# Mutations in a minibinder against a bacterial deaminase-reductase domain protein

The target was a bacterial bifunctional deaminase-reductase C-terminal domain-containing protein from Actinomycetota.

Target sequence: MATTASLVLGADGSSTKNGSSQPLSSTADRERFLRRRRDFDCLIIGGQTANSERYLQTPSPLVILSRSRPSLLEKNAQAHWWQMAPADAIARAEKEFGENIGIEAGPSIILELLALGKIDDFELSITPITGGEGLLDIQNLLKNFQEITEELVDGTQFFSCSGPIIKKQK

Starting sequence of the 70-residue minibinder: SNETPEQKARRVAALFMALLGRSLEENRERLEALYRRAREGGAAGQEEYRRAMTRLVNAVQKETWYLTQD

This is the structural model for those sequences.
């Protein structure tokens, strides 16, 4: 039972380049991403990713947390549109679809879930690309976890993080 | 392969139906036990049975998807 989130950043912390995350990707990252995906009982995305052609078909149920009705809902027979907080969506998806939840949402949803300690495993990939938009603080992401292992493959730095440090209320 | 979209749709559907039939048979005893508990356990039991069926179908769909990716 685990909620896993993944994020690809450029070396300067860019979360997008030319308006999307795809230019930041690498072959090594994509291979790992697809391999992890096989184990998920449900995928969760936000409105940012709801227009991506990559979600027209998915191997498992897809939960979309957009504010407005996504066009993807008419195109992917496994798509579900839920209007709820990301943590509530995880709990519901666990009940409905199974224990292994994959968060493929953008930075705002991931940051919210990190702050709540709702991500059990975090897979952060850093490629050598720079000069994008939406810069995130890499060390601020990593500090949410007790255990971090690192691997460098073909120029992509991977951080596999586990053991969330639950922040105290107020 | 130069499979048309219609040919692919037929192959995917046939494979899904075959895998679903196999999965239902492999899980027959478990589903029968859950069904009996659903009849005895009211709403909670019925929900448990529904979720088990949903997860079984989703697993078959996922396997079908991976077997039919280009």
């Amino acid at each position: 039972m685990a909620t896993t989130a993944s994020l690809v950043l450029g070396a300067d912390g860019s979360s997008t380049k030319n308006g999307s995350s795809q230019p930041l990707s690498s072959t090594a990252d994509r291979e790992r991403f697809l391999r992890r995906r096989r184990d998920f009982d449900c995928l969760i995305i936000g409105g940012q990713t709801a227009n991506s052609e990559r979600y027209l078909q998915t191997p498992s149920p897809l939960v979309i947390l957009s504010r407005s009705r996504p066009s993807l809902l008419e195109k992917n027979a496994q798509a579900h549109w839920w209007q709820m907080a990301p943590a509530d969506a995880i709990a519901r998806a666990e009940k409905e679809f199974g224990e292994n939840i994959g968060i493929e949402a953008g930075p705002s949803i991931i940051l919210e879930l990190l702050a709540l300690g709702k991500i059990d495993d975090f897979e952060l990939s850093i490629t050598p690309i720079t000069g994008g938009e939406g810069l995130l603080d890499i060390q601020n992401l990593l500090k949410n976890f007790q255990e971090i292992t690192e691997e460098l493959v073909d120029g992509t730095q991977f951080f596999s993080c586990s053991g969330p440090i639950i922040k105290k209320q107020k | 392969s130069n499979e048309t979209p219609e040919q692919k749709a037929r192959r995917v559907a046939a494979l899904f139906m075959a895998l679903l039939g196999r999965s239902l048979e492999e899980n027959r005893e478990r589903l029968e036990a859950l069904y009996r508990r659903a009849r005895e356990g009211g709403a909670a039991g019925q929900e448990e049975y529904r979720r088990a069926m949903t997860r079984l179908v989703n697993a078959v769909q996922k396997e079908t998807w991976y077997l039919t990716q280009d």

All structures and effects on binding were computed rather than measured, with each outcome reflecting how a structure prediction model judged the interface.

## Trp65 to Tyr and Tyr66 to Ser

The first variant changed two neighbors in the binder's second helix, Trp65 to Tyr and Tyr66 to Ser. Trp65 had rested on the target's loop residues Thr58 and Pro59, and Tyr66 on its Arg38 and Pro59. The modelled interaction became far weaker, and the starting design remained the parent sequence. No reliable binding arrangement emerged, and this variant alone could not show which mutation was responsible.

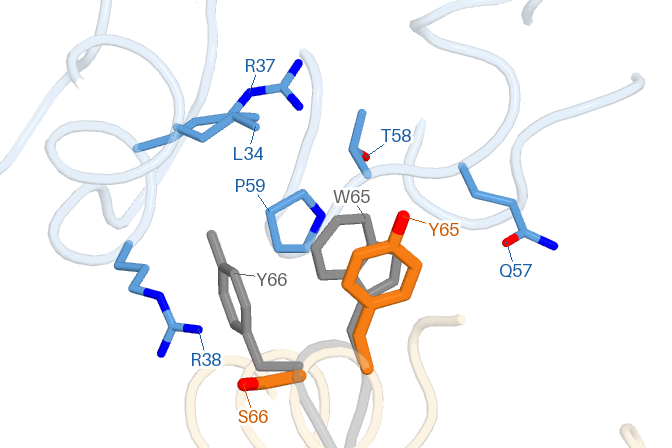
Trp65 to Tyr and Tyr66 to Ser are overlaid on the parent's pose, with old side chains in gray, new ones in orange and target residues, including Arg38, Thr58 and Pro59, in blue. Throughout, dashed lines are the polar contacts of just the one model drawn; the text goes by what most predictions agree on, which may be fewer bonds.

## Glu47 to Lys

Glu47 to Lys reversed a charge in the second helix that had lain near the target's Glu96, also negative. The calculation strongly disfavored this variant. It could not place the binder with confidence, although opposite charges might have been expected to attract. The contacts did not explain the loss.

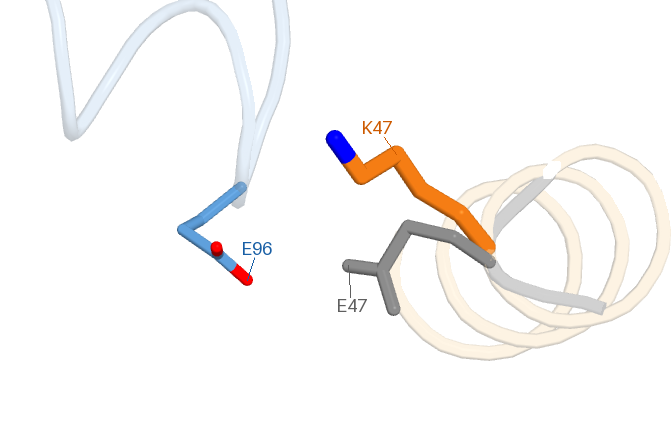
Glu47 to Lys is overlaid on the parent's pose beside target Glu96.

## Arg50 to Lys and Gln61 to Met

Arg50 to Lys was paired with Gln61 to Met, both in the second helix. Arg50 had formed a salt bridge with target Glu96, while Gln61 had only grazed target Pro59 and Gln78. The variant was predicted to bind more weakly. Met61 settled against Gln78, but Lys50 held no lasting contact. Loss of the salt bridge was a plausible cause, since lysine lacks arginine's reach and broad hydrogen-bonding group, though neither mutation was tested alone.

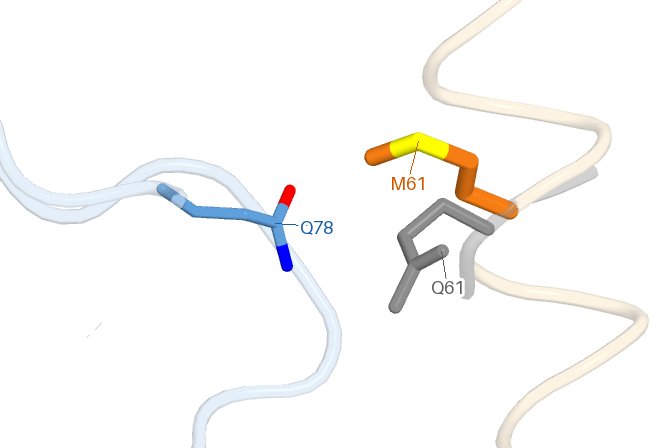
Gln61 to Met is shown with target Gln78.

## Glu47 to Pro and Arg51 to Met

This variant combined Glu47 to Pro with Arg51 to Met, a helical turn away. Each original residue had faced a like charge, with Glu47 near target Glu96 and Arg51 against target Lys95. Together the mutations were predicted to destabilize the complex severely. No dependable pose was found. Proline, which cannot donate a backbone hydrogen bond, may have disturbed the helix, but its effect was not isolated.

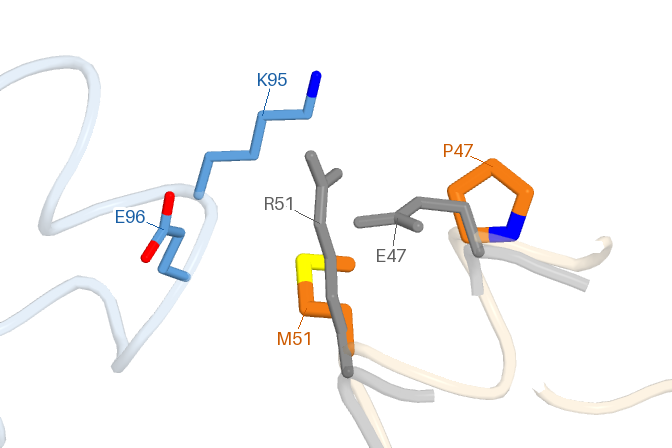
Glu47 to Pro and Arg51 to Met appear with target Lys95 and Glu96.

## Arg55 to Lys and Tyr66 to Ala

Arg55 to Lys and Tyr66 to Ala altered two separate patches of the second helix. Arg55 had hydrogen-bonded to the backbone of target Glu94 and Lys95 and leaned on Phe97, while Tyr66 had covered target Arg38 and Pro59. The pair was expected to reduce affinity greatly, and the binder's position became uncertain. Lysine is less able to span neighboring carbonyls and alanine offers little packing surface, so either could have contributed.

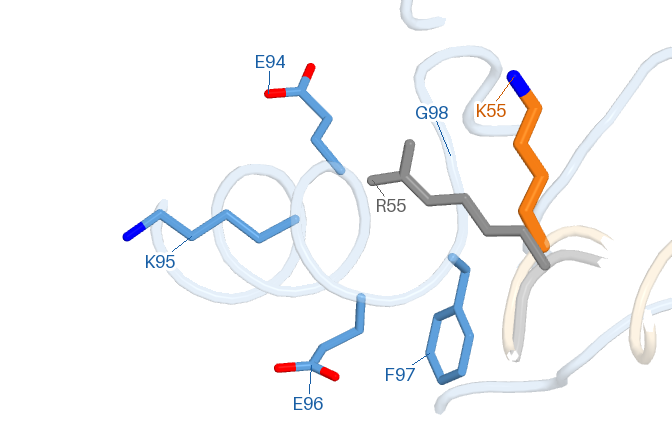
Arg55 to Lys is overlaid on the parent's pose near target Glu94, Lys95 and Phe97.

## Tyr66 to Thr

The single mutation Tyr66 to Thr replaced the ring lying against target Arg38 and Pro59. Predicted binding was far weaker, with no well-defined complex. A flat aromatic ring suits both proline's ring and arginine's long side chain, and the short, branched threonine probably could not reach across them.

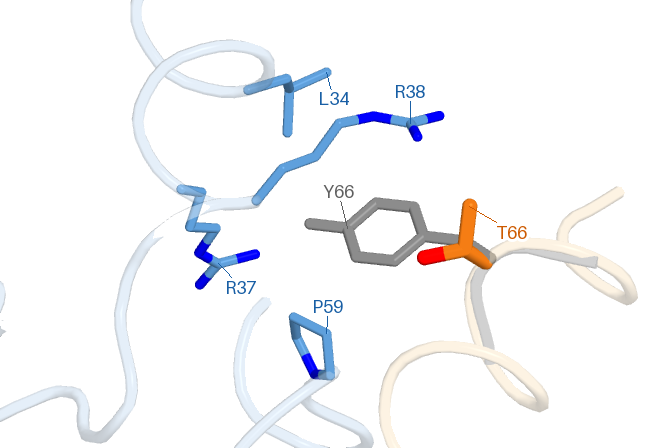
Tyr66 to Thr is overlaid on the parent's pose near target Leu34, Arg37, Arg38 and Pro59.

## Thr54 to Tyr and Arg55 to Met

Midway along the second helix, Thr54 to Tyr accompanied Arg55 to Met. Thr54 had brushed target Glu96, and Arg55 had engaged the target's Phe97 and the backbone of Glu94 and Lys95. This combination was heavily disfavored by the calculation, which settled on no clear placement. Methionine could not supply arginine's hydrogen bonds, and tyrosine may have crowded the site, but the two effects could not be separated.

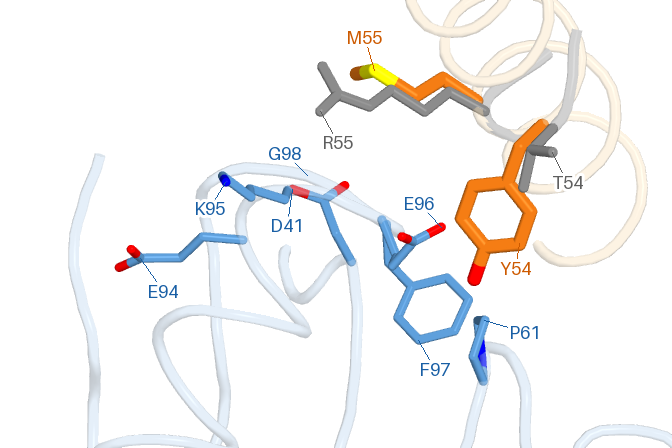
Thr54 to Tyr and Arg55 to Met are overlaid on the parent's pose among target residues including Glu94, Lys95, Glu96 and Phe97.

## Arg51 to Leu

Arg51 to Leu removed the binder's positive charge where it had pressed against target Lys95. Predicted affinity was essentially unchanged, so the starting design was still the parent sequence. Leu51 lay against target Glu96 instead. Any relief of repulsion may have been offset by the lost packing on Lys95.

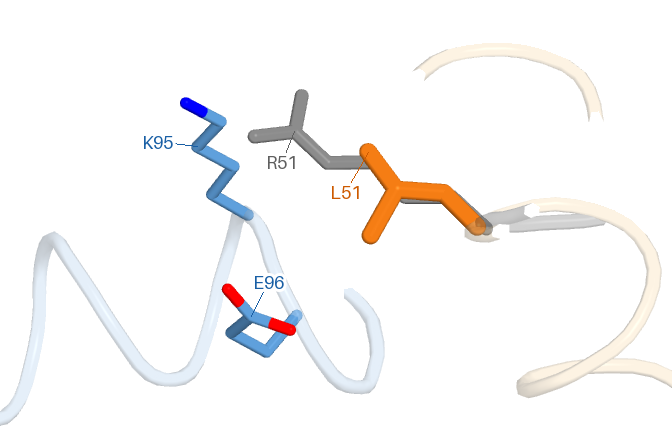
Arg51 to Leu is shown with target Lys95 and Glu96.

## Trp65 to Tyr

Trp65 to Tyr, now on its own, exchanged the aromatic group resting on target Thr58 and Pro59. The modelled interaction grew stronger, and this variant became the parent sequence. Tyr65 kept both contacts and added target Gln57, suggesting that a narrower ring with a polar tip fitted this loop better. The result also pointed to Tyr66 to Ser as the damaging mutation in the first variant.

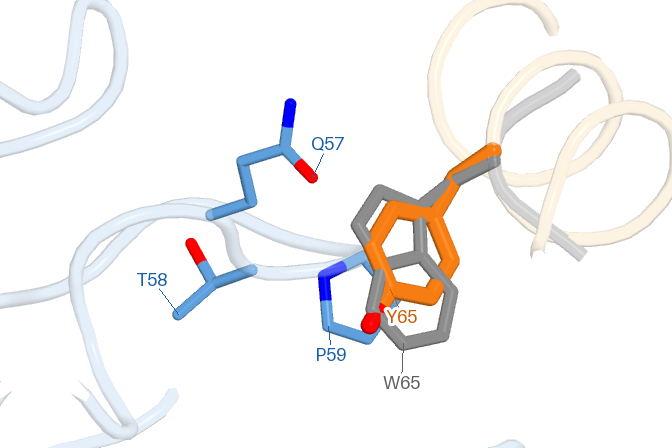
Trp65 to Tyr appears with target Gln57, Thr58 and Pro59.

## Ala18 to Glu and Gln61 to Arg

Ala18 to Glu, in the first helix, came with Gln61 to Arg in the second. Ala18 had made no persistent contact with the target, and Gln61 had lightly touched its Pro59 and Gln78. The pair was expected to enhance affinity, and both mutations were carried forward. Arg61 packed against Gln78, while Glu18 still had no regular partner on the target. The longer arginine may have improved the fit, although an indirect contribution from Glu18 could not be excluded.

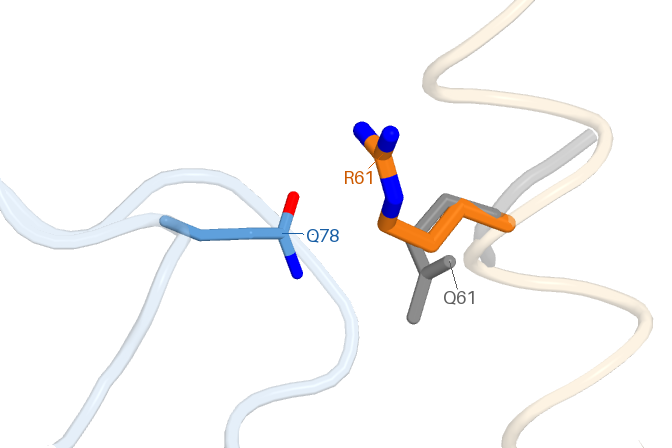
Gln61 to Arg is shown beside target Gln78.

## Tyr66 to Asn

Tyr66 to Asn put a small amide in place of the ring spanning target Arg38 and Pro59. The variant was predicted to bind much more weakly than the updated parent sequence. Asn66 touched Arg38 but not Pro59. Nearby, binder Lys62 lost its hydrogen bond to the Arg38 backbone and gained a salt bridge with target Asp41, which apparently did not compensate.

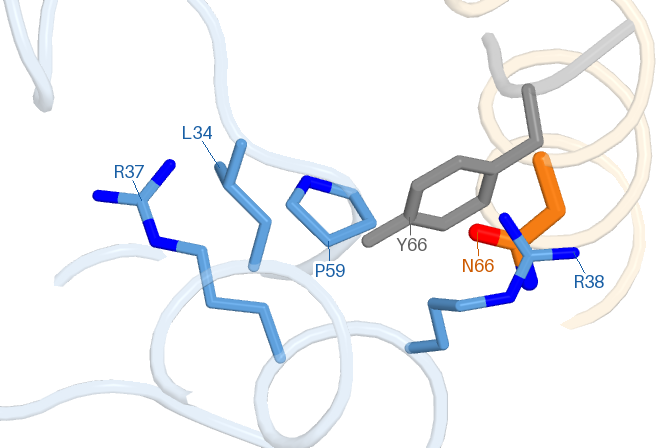
Tyr66 to Asn is shown with target Leu34, Arg37, Arg38 and Pro59.

## Lys62 to Val and Tyr66 to Asp

Lys62 to Val and Tyr66 to Asp changed successive turns of the second helix. Lys62 had hydrogen-bonded to the backbone of target Arg38 and Phe40 and lain along Pro59, while Tyr66 had contacted Arg38 and Pro59. A large destabilization of the complex was predicted, and no trustworthy pose remained. Valine's side chain cannot donate hydrogen bonds and aspartate has no ring, so both losses may have mattered.

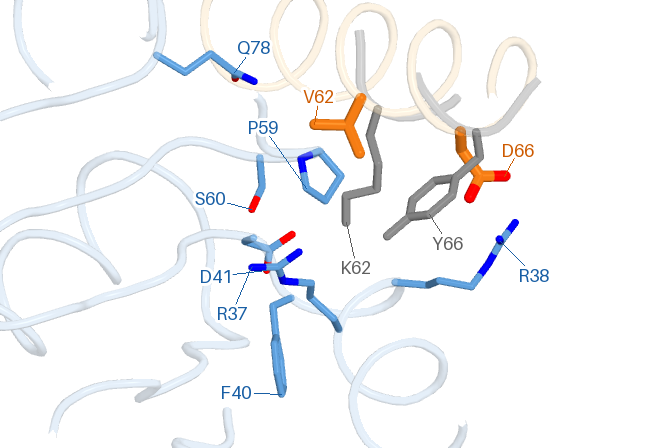
Lys62 to Val and Tyr66 to Asp are overlaid on the parent's pose near target Arg38, Phe40, Asp41 and Pro59.

## Ser23 to Ala

Ser23 to Ala removed a hydroxyl from the binder's first helix, at a position with no sustained target contact. The calculation disfavored it sharply and left the binding geometry unresolved. Interface contacts offered no explanation, although the serine may have supported the binder's own fold.

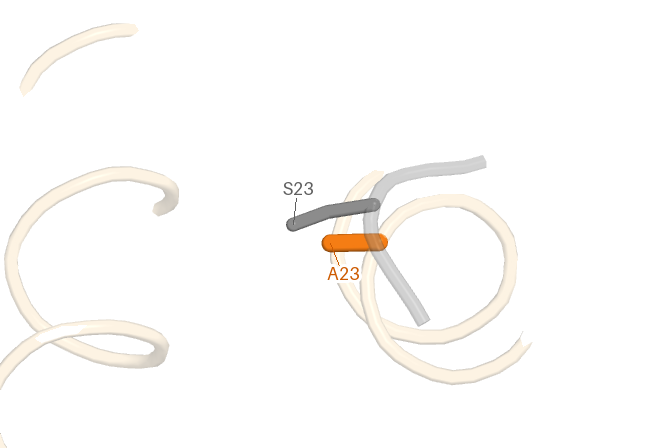
Ser23 to Ala is shown with no target residue near enough to draw.

## Tyr66 to Glu

Tyr66 to Glu introduced a negative charge where the ring had met target Arg38 and Pro59. The modelled interaction weakened greatly. Glu66 formed a salt bridge with Arg38, but the binder shifted, bringing its Pro5 against target Lys75 and its Glu6 against Glu74 and Lys75. Binder Arg50 lost its salt bridge with target Glu96, and Arg55 its hydrogen bond to target Glu94. The new ion pair seemed a poor exchange for aromatic packing and the original alignment.

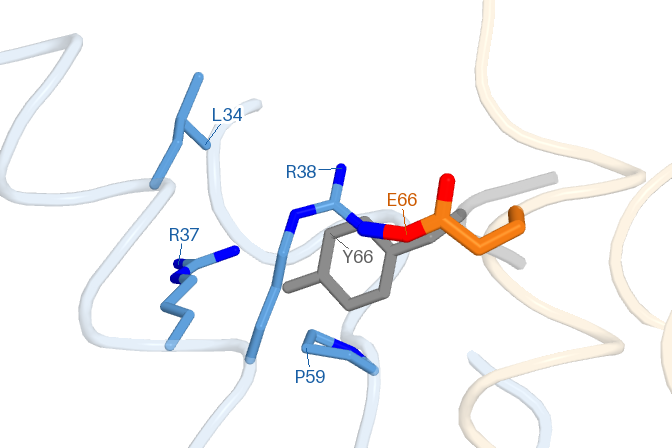
Tyr66 to Glu appears with target Leu34, Arg37, Arg38 and Pro59.

## Arg51 to Ile

Arg51 to Ile placed a branched hydrocarbon where arginine had lain against the like-charged target Lys95. It was predicted to stabilize the complex and joined the parent sequence. Ile51 still packed against Lys95, presumably without the repulsion. Leucine had not kept that contact, which might explain its neutral result, although it was tested in an earlier parent sequence.

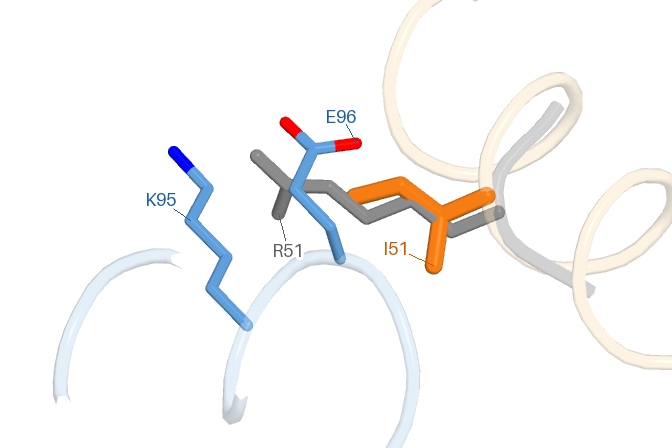
Arg51 to Ile is shown with target Lys95 and Glu96.

## Tyr66 to Asn alongside Ile51

Tyr66 to Asn was repeated in the parent sequence carrying Ile51, where the ring still rested on target Arg38 and Pro59. The mutation was expected to reduce affinity and was not kept. Asn66 touched Arg38 and hydrogen-bonded to its backbone, while binder Lys62 traded its own bond there for one to the backbone of target Asp39 and a salt bridge with Asp41. Again, added polar contacts did not appear to replace the ring's packing on Pro59.

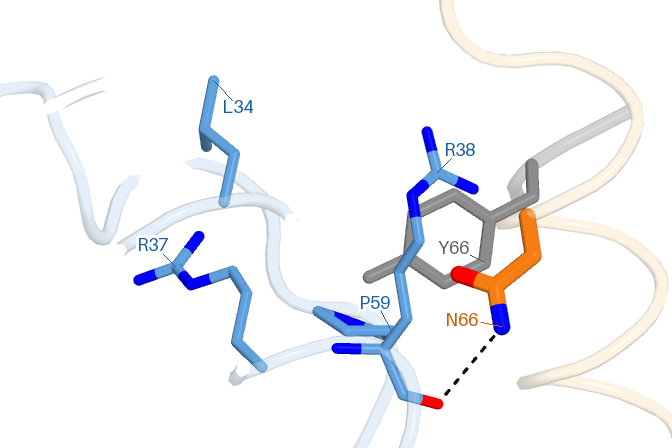
Tyr66 to Asn is drawn among target Leu34, Arg37, Arg38 and Pro59.

## The final design

The best design carried Ala18 to Glu, Arg51 to Ile, Gln61 to Arg and Trp65 to Tyr. It was predicted to bind far more tightly than the start, with a confidently modelled interface.

Final sequence: SNETPEQKARRVAALFMELLGRSLEENRERLEALYRRAREGGAAGQEEYRIAMTRLVNAVRKETYYLTQD

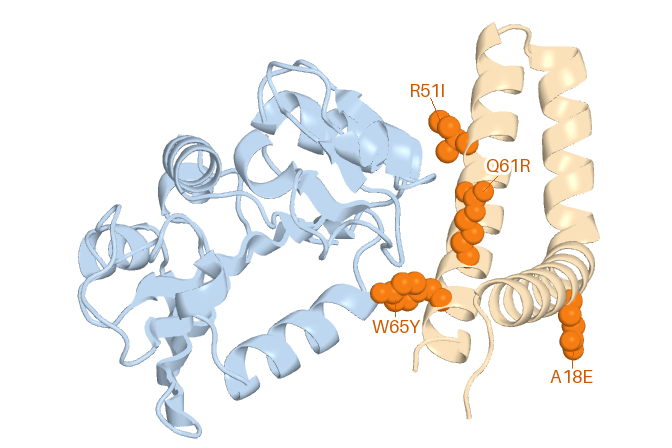
The whole final complex is shown with the target in pale blue, the binder in pale orange and side chains that differ from the start as orange spheres.

## What the predictions favored

The binder's second helix carried the interface. Near its end, the predictions favored two tyrosines: Tyr65 on the target's Gln57, Thr58 and Pro59, and Tyr66 across its Arg38 and Pro59. Every replacement of Tyr66 was disfavored, even those adding polar bonds, although no other aromatic residue was tried.

Long, positive side chains supplied the polar contacts. Binder Arg50 paired with target Glu96, while Arg55 reached the target backbone at Glu94 and Lys95, and Lys62 at Arg38 and Phe40. Variants replacing these fared worse, though each carried a second mutation. Between them, binder Thr54 and Asn58 rested on target Phe97 and Pro61, respectively. The calculation preferred uncharged Ile51 against target Lys95, and favored Arg61 against target Gln78 when introduced together with binder Glu18.

The predictions argued against trading aromatic packing for small or charged groups, and against assuming that a residue without an obvious favorable contact was free to change. Both Glu47 to Lys and Ser23 to Ala looked harmless in the binder, yet each was expected to reduce affinity greatly.